Side-chain replacements in a minibinder against a bacterial DinB-like protein

The starting design is a 72-residue minibinder with three helices, all of which touch its target, a bacterial DinB-like domain-containing protein.

Starting design: GASREELERMKEELLAELVKRLGSEGEAISFYSIAYRQWLERKGIKKEDVTDEEWEEFLEELAETIKRPPYW

Target: MVHRTPWVERKFNFDFPAGIFPDIVERLRGTPARLEDRLMSLPAQILTRRDGERWSMQEHAGHLLDLEALGLGRLDDFERGLETLRAADMQNRKTYDANHNANSIENILSAFSTERAEFVRRLDAYDDQFIQRTAIHPRLNKPMRVVDHAFFIAEHDDHHMASITELIQLFGAQ

The binder's second helix lies across target M90 and the P138–N141 stretch. Its first helix meets target V8 and K11, while its third helix and tail reach target R54, Q91, Y96 and H159. All structures and outcomes here are computed, and none has been confirmed by experiment. Each variant is built on and compared with the reference, the best design so far.

Variant 1. Binder L22 rests on target V8 and makes a backbone hydrogen bond to K11; binder R42 hydrogen-bonds to target Q91 beside R93. How is L22→P with R42→N predicted to fare? Result: It fares worse. No reliable pose emerges. Proline may disturb the first helix, though either replacement could be responsible.

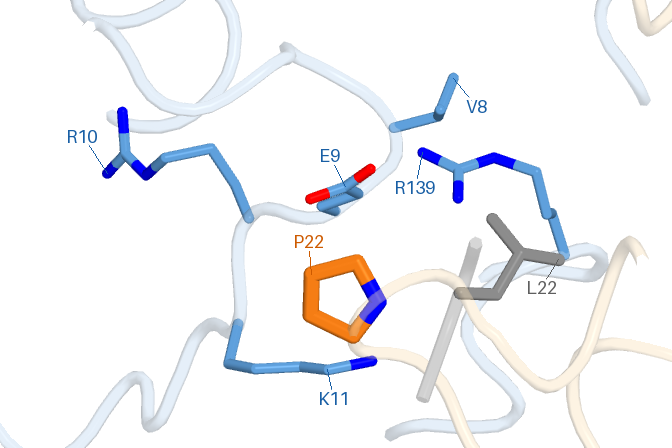
L22→P is overlaid on the earlier pose near target V8 and K11, with the old side chain gray, the new one orange and target residues blue. These views use one predicted model apiece and draw its polar contacts as dashes; a bond that most other predictions lack is treated as absent in the text.

Variant 2. Binder R68 lies against target Y96, and binder P69 against target R54. Is R68→K with P69→L predicted to outperform the reference? Result: No, it underperforms. Its placement is uncertain, so contacts cannot explain the decline.

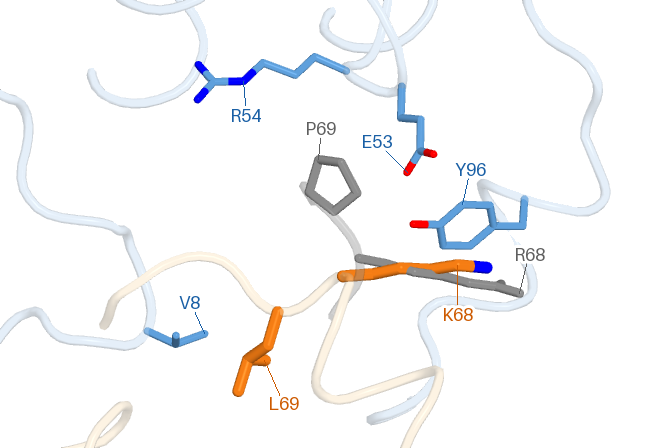
R68→K and P69→L are overlaid on the earlier pose near target R54 and Y96.

Variant 3. Binder R21 grazes target E9, and binder R42 meets target Q91 and R93. Is R21→K with R42→Y predicted to be beneficial, detrimental or neutral? Result: Neutral. The lysine brushes target V8 and E9, and the tyrosine rests on target R93. Relief of charge repulsion may offset the lost hydrogen bonds to target Q91 and H159.

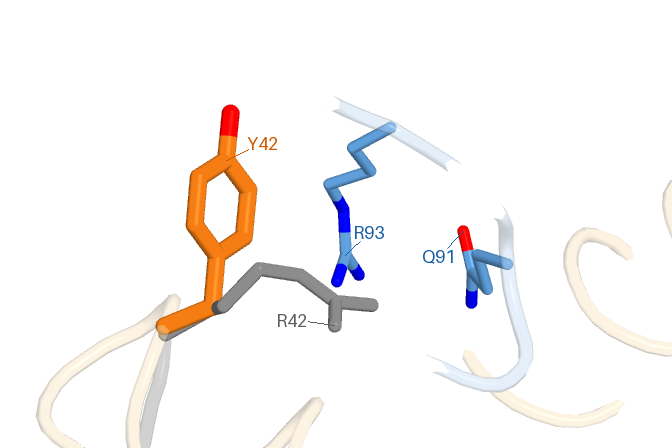
R42→Y is shown with target Q91 and R93.

Variant 4. Binder L22 contacts target V8 and K11, while binder P70 has no steady partner. How does L22→Y with P70→Y fare in the prediction? Result: About equally. Binder Y22 adds target R139 to the old contacts, and binder Y70 reaches target V8. The binder's last residues gain target W7, L67 and H160 but lose the bond to H159. Extra contacts alone need not improve a design.

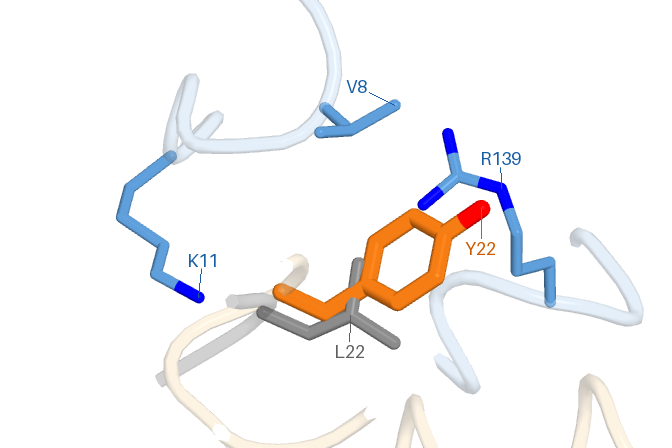
L22→Y is shown with target V8, K11 and R139.

Variant 5. Binder R21 lightly touches target E9, and binder P69 sits on target R54. Is R21→K with P69→F expected to outperform the reference? Result: Yes, by a wide margin, and it becomes the reference. The lysine settles against target E9 and the phenylalanine against target V8. Binder P70 gains a backbone hydrogen bond to target R54, and binder Y71 meets target E53 and R54. An aromatic ring covering valine plausibly helps seat the binder's end, although the lysine may contribute too.

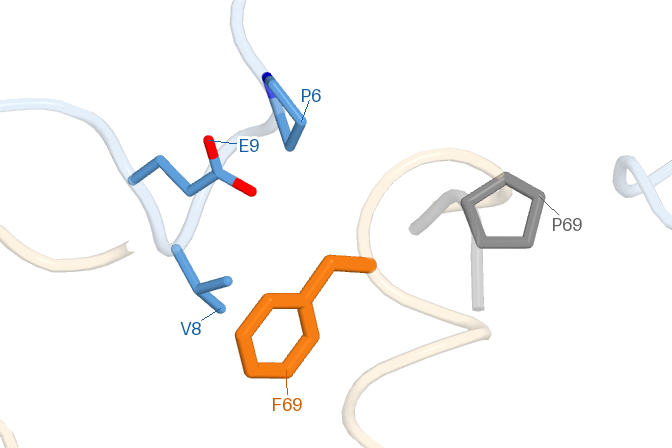
P69→F is shown near target P6, V8 and E9, with the old binder overlaid on the new pose.

Variant 6. Binder I34 fits among target A87, M90, P138 and R139, and binder A35 touches target M90. Which predicted label suits I34→A with A35→Q: beneficial, detrimental or neutral? Result: Strongly detrimental. Both new residues touch only target M90, and contacts with target Q91 and R54 are lost elsewhere. Alanine probably leaves a hydrophobic gap, and glutamine may crowd a close approach.

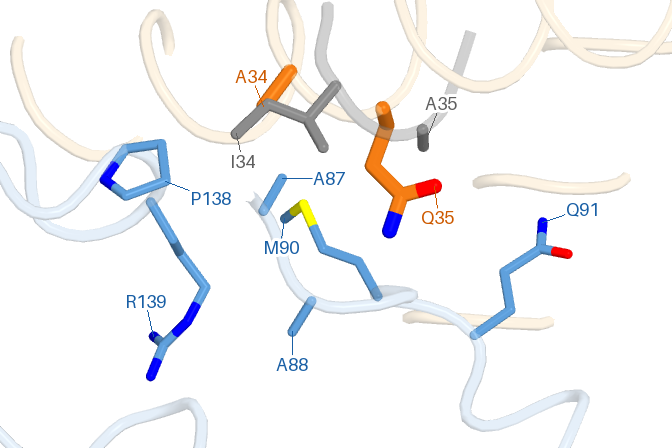
I34→A and A35→Q are shown with target A87, M90, P138 and R139.

Variant 7. Binder E27 forms a salt bridge with target K11 and touches L140; binder F69 covers target V8. How is E27→Q with F69→P predicted to fare? Result: Far worse. There is no dependable pose. Losing the ring is a plausible cause, but the salt bridge's charge is removed at the same time.

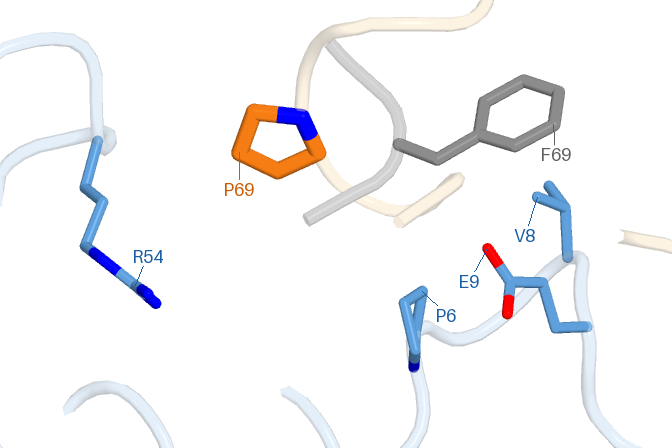
F69→P is overlaid on the earlier pose near target V8 and R54.

Variant 8. Binder Q38 hydrogen-bonds to the backbone of target A88 and M90, and binder F69 rests on target V8. Is Q38→G with F69→N predicted to outperform the reference? Result: No, it falls far short. The binder cannot be placed reliably. Glycine has no side chain to bond with and asparagine offers little hydrophobic surface, so both may hurt.

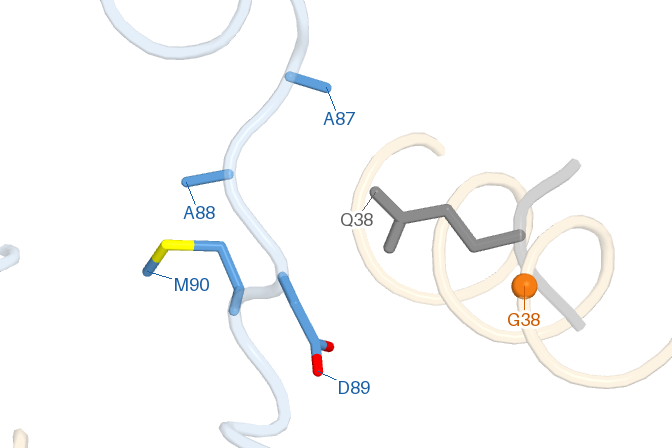
Q38→G is shown with target A87, A88, D89 and M90.

Variant 9. Binder K21 leans on target E9, and binder T65 on target Q91. Is the computed effect of K21→H with T65→M beneficial, detrimental or neutral? Result: Detrimental. Histidine hydrogen-bonds to target E9 and methionine touches target M90 and Q91, but contacts elsewhere with target R139, R54 and V8 disappear. The new side chains may nudge the binder out of its fit.

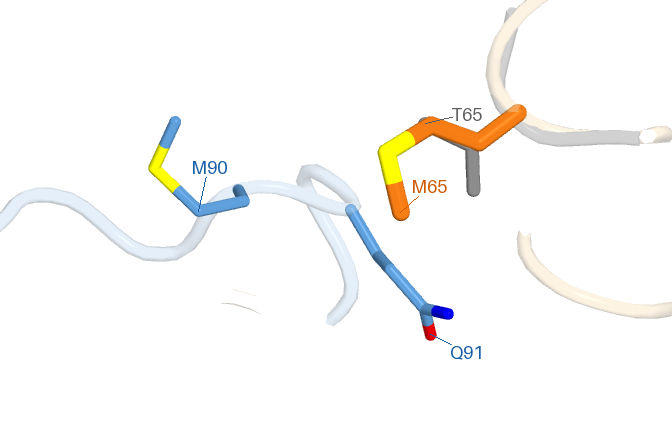
T65→M is shown with target M90 and Q91.

Variant 10. Binder E27 pairs with target K11 and touches L140, while binder R68 lies on target Y96. How is E27→Q with R68→K expected to fare? Result: It fares better and becomes the reference. Glutamine trades the salt bridge for a hydrogen bond to the backbone of target L140, and lysine stays on target Y96. The binder's backbone bonds to target K11 and R54 are lost. An amide, which can donate hydrogen bonds, may suit that loop better, though neither replacement is isolated. Both appear in earlier losing variants, which casts suspicion on the accompanying replacements at binder position 69.

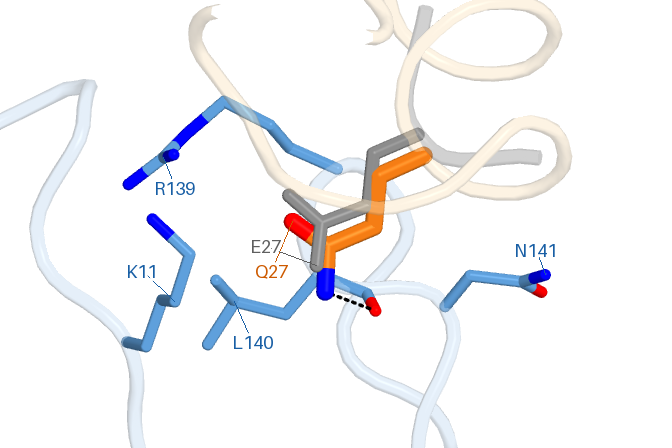
E27→Q is shown with target K11, R139, L140 and N141.

Variant 11. Binder E61 now hydrogen-bonds to target Q91. Binder W72 nestles among target V8, W55, Q91, N92 and Y96, bonding to Y96 and H159. Is E61→T with W72→I predicted to outperform the reference? Result: No, it underperforms. Isoleucine keeps only the backbone bond to target H159. The new threonine scarcely reaches target Q91, which also loses its bond to binder T65. Both smaller side chains seem unable to span their sites.

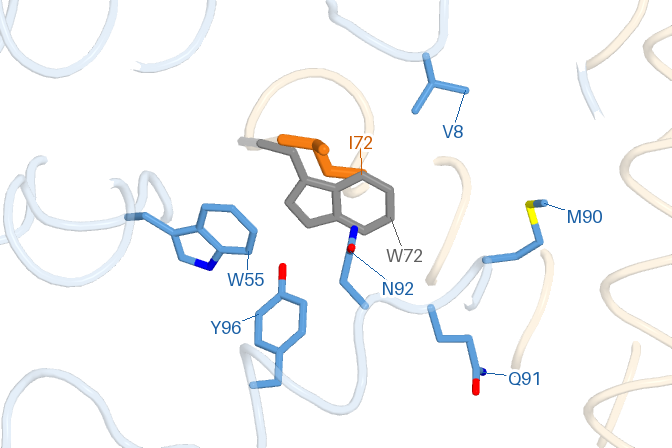
W72→I is shown with target V8, W55, Q91, N92 and Y96.

Variant 12. Binder E61 bonds to target Q91, and binder F69 covers target V8 and E9. Is E61→M with F69→L predicted to be beneficial, detrimental or neutral? Result: Strongly detrimental. No trustworthy pose is found. Methionine is a poor hydrogen-bond partner, and leucine, although hydrophobic, may lack the ring's reach.

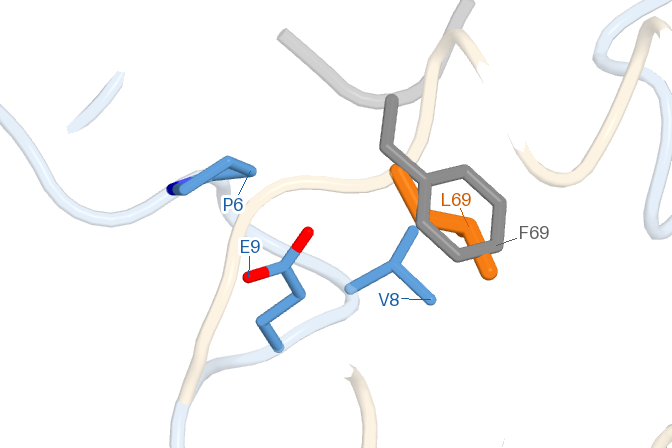
F69→L is overlaid on the earlier pose near target P6, V8 and E9.

Variant 13. Binder A35 touches target M90, and binder E61 bonds to target Q91. How does A35→G with E61→K fare in the prediction? Result: Far worse. The pose is uncertain. Glycine may loosen the helix, and lysine may be repelled by nearby target R93.

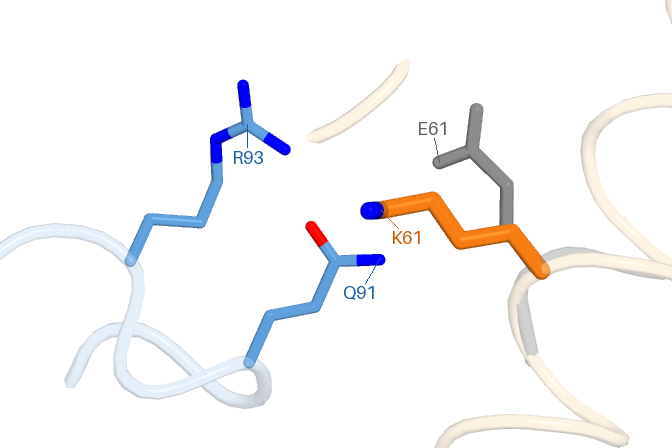
E61→K is overlaid on the earlier pose near target Q91 and R93.

Variant 14. Binder R42 lies against target R93 despite their like charges, and binder E61 bonds to target Q91. Is R42→K with E61→K expected to outperform the reference? Result: No, it does far worse. Again the binder has no reliable placement. The charge reversal shared with the previous variant is the likelier cause, though it is not tested alone.

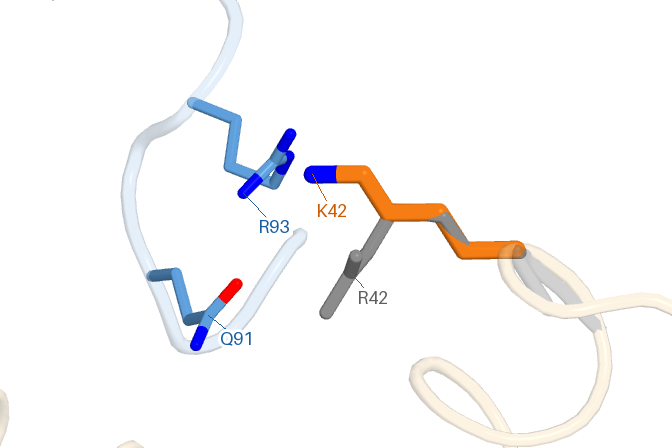
R42→K is overlaid on the earlier pose near target Q91 and R93.

Variant 15. Binder Q38 bonds to the backbone of target A88 and M90, and binder Y71 rests on target E53 and R54. Which predicted label suits Q38→A with Y71→F: beneficial, detrimental or neutral? Result: Strongly detrimental. The pose is unresolved. As in variant 8, losing the glutamine's hydrogen bonds may be costly, but the tyrosine's hydroxyl could also matter.

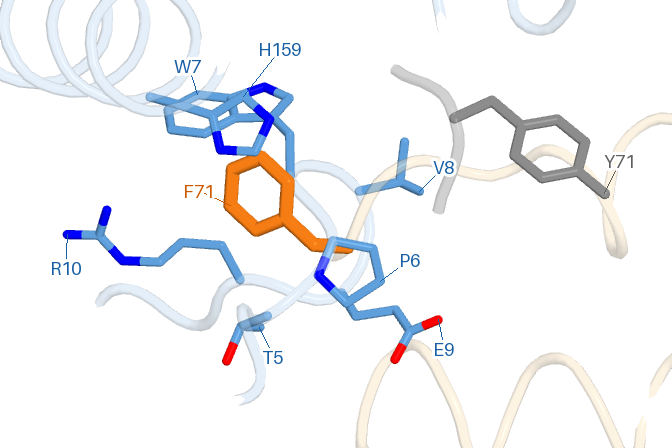
Y71→F is overlaid on the earlier pose near target P6, W7, V8 and H159.

Variant 16. Binder F31 bridges target V8, M90 and R139, and binder P70 touches target P6. How is F31→P with P70→V predicted to fare? Result: Far worse. No convincing pose remains. Proline removes a central ring and probably distorts the second helix; the valine's share is unknown.

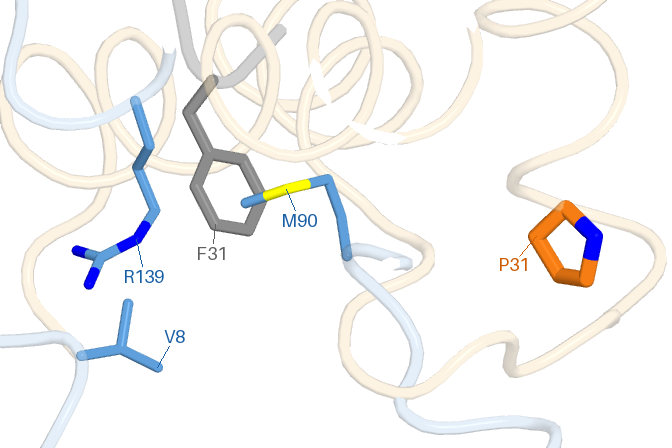
F31→P is overlaid on the earlier pose near target V8, M90 and R139.

The best design overall is variant 10, which carries R21→K, E27→Q, R68→K and P69→F. Its interface is confidently modelled, and it is predicted to perform far better than the start.

Final design: GASREELERMKEELLAELVKKLGSEGQAISFYSIAYRQWLERKGIKKEDVTDEEWEEFLEELAETIKKFPYW

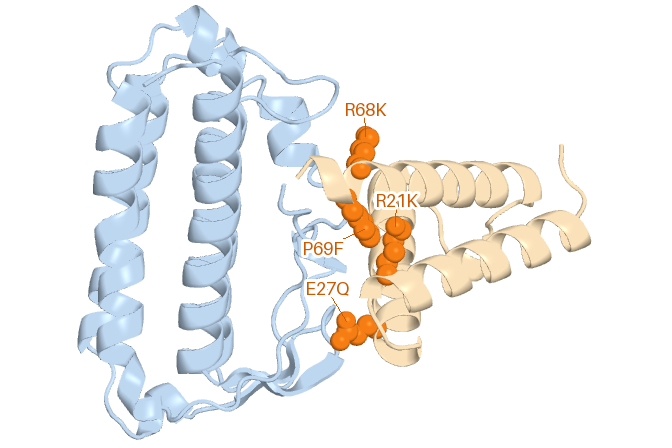
The final complex is shown with the target pale blue, the binder pale orange and the side chains that differ from the start as orange spheres.

Against this target, the predictions favor hydrophobic cover for target V8, M90 and their surroundings. The binder supplies it with aromatic F31, F69 and W72, aliphatic L22 and I34, and small A35. They also favor hydrogen-bonding side chains: binder Q27 and Q38 for the target's loop backbones, and binder E61 and T65 for target Q91. Lysine suits binder position 21 beside acidic target E9, and position 68 against target Y96. Binder positions 22, 42 and 70 appear to tolerate tyrosine, at least in the starting design.

Because the replacements come in pairs, advice on any single position is an inference. The predictions disfavor proline or glycine at the tested sites in the binder's first two helices, smaller side chains at its positions 34, 38 and 72, a positive charge at 61, and loss of the aromatic ring at 69.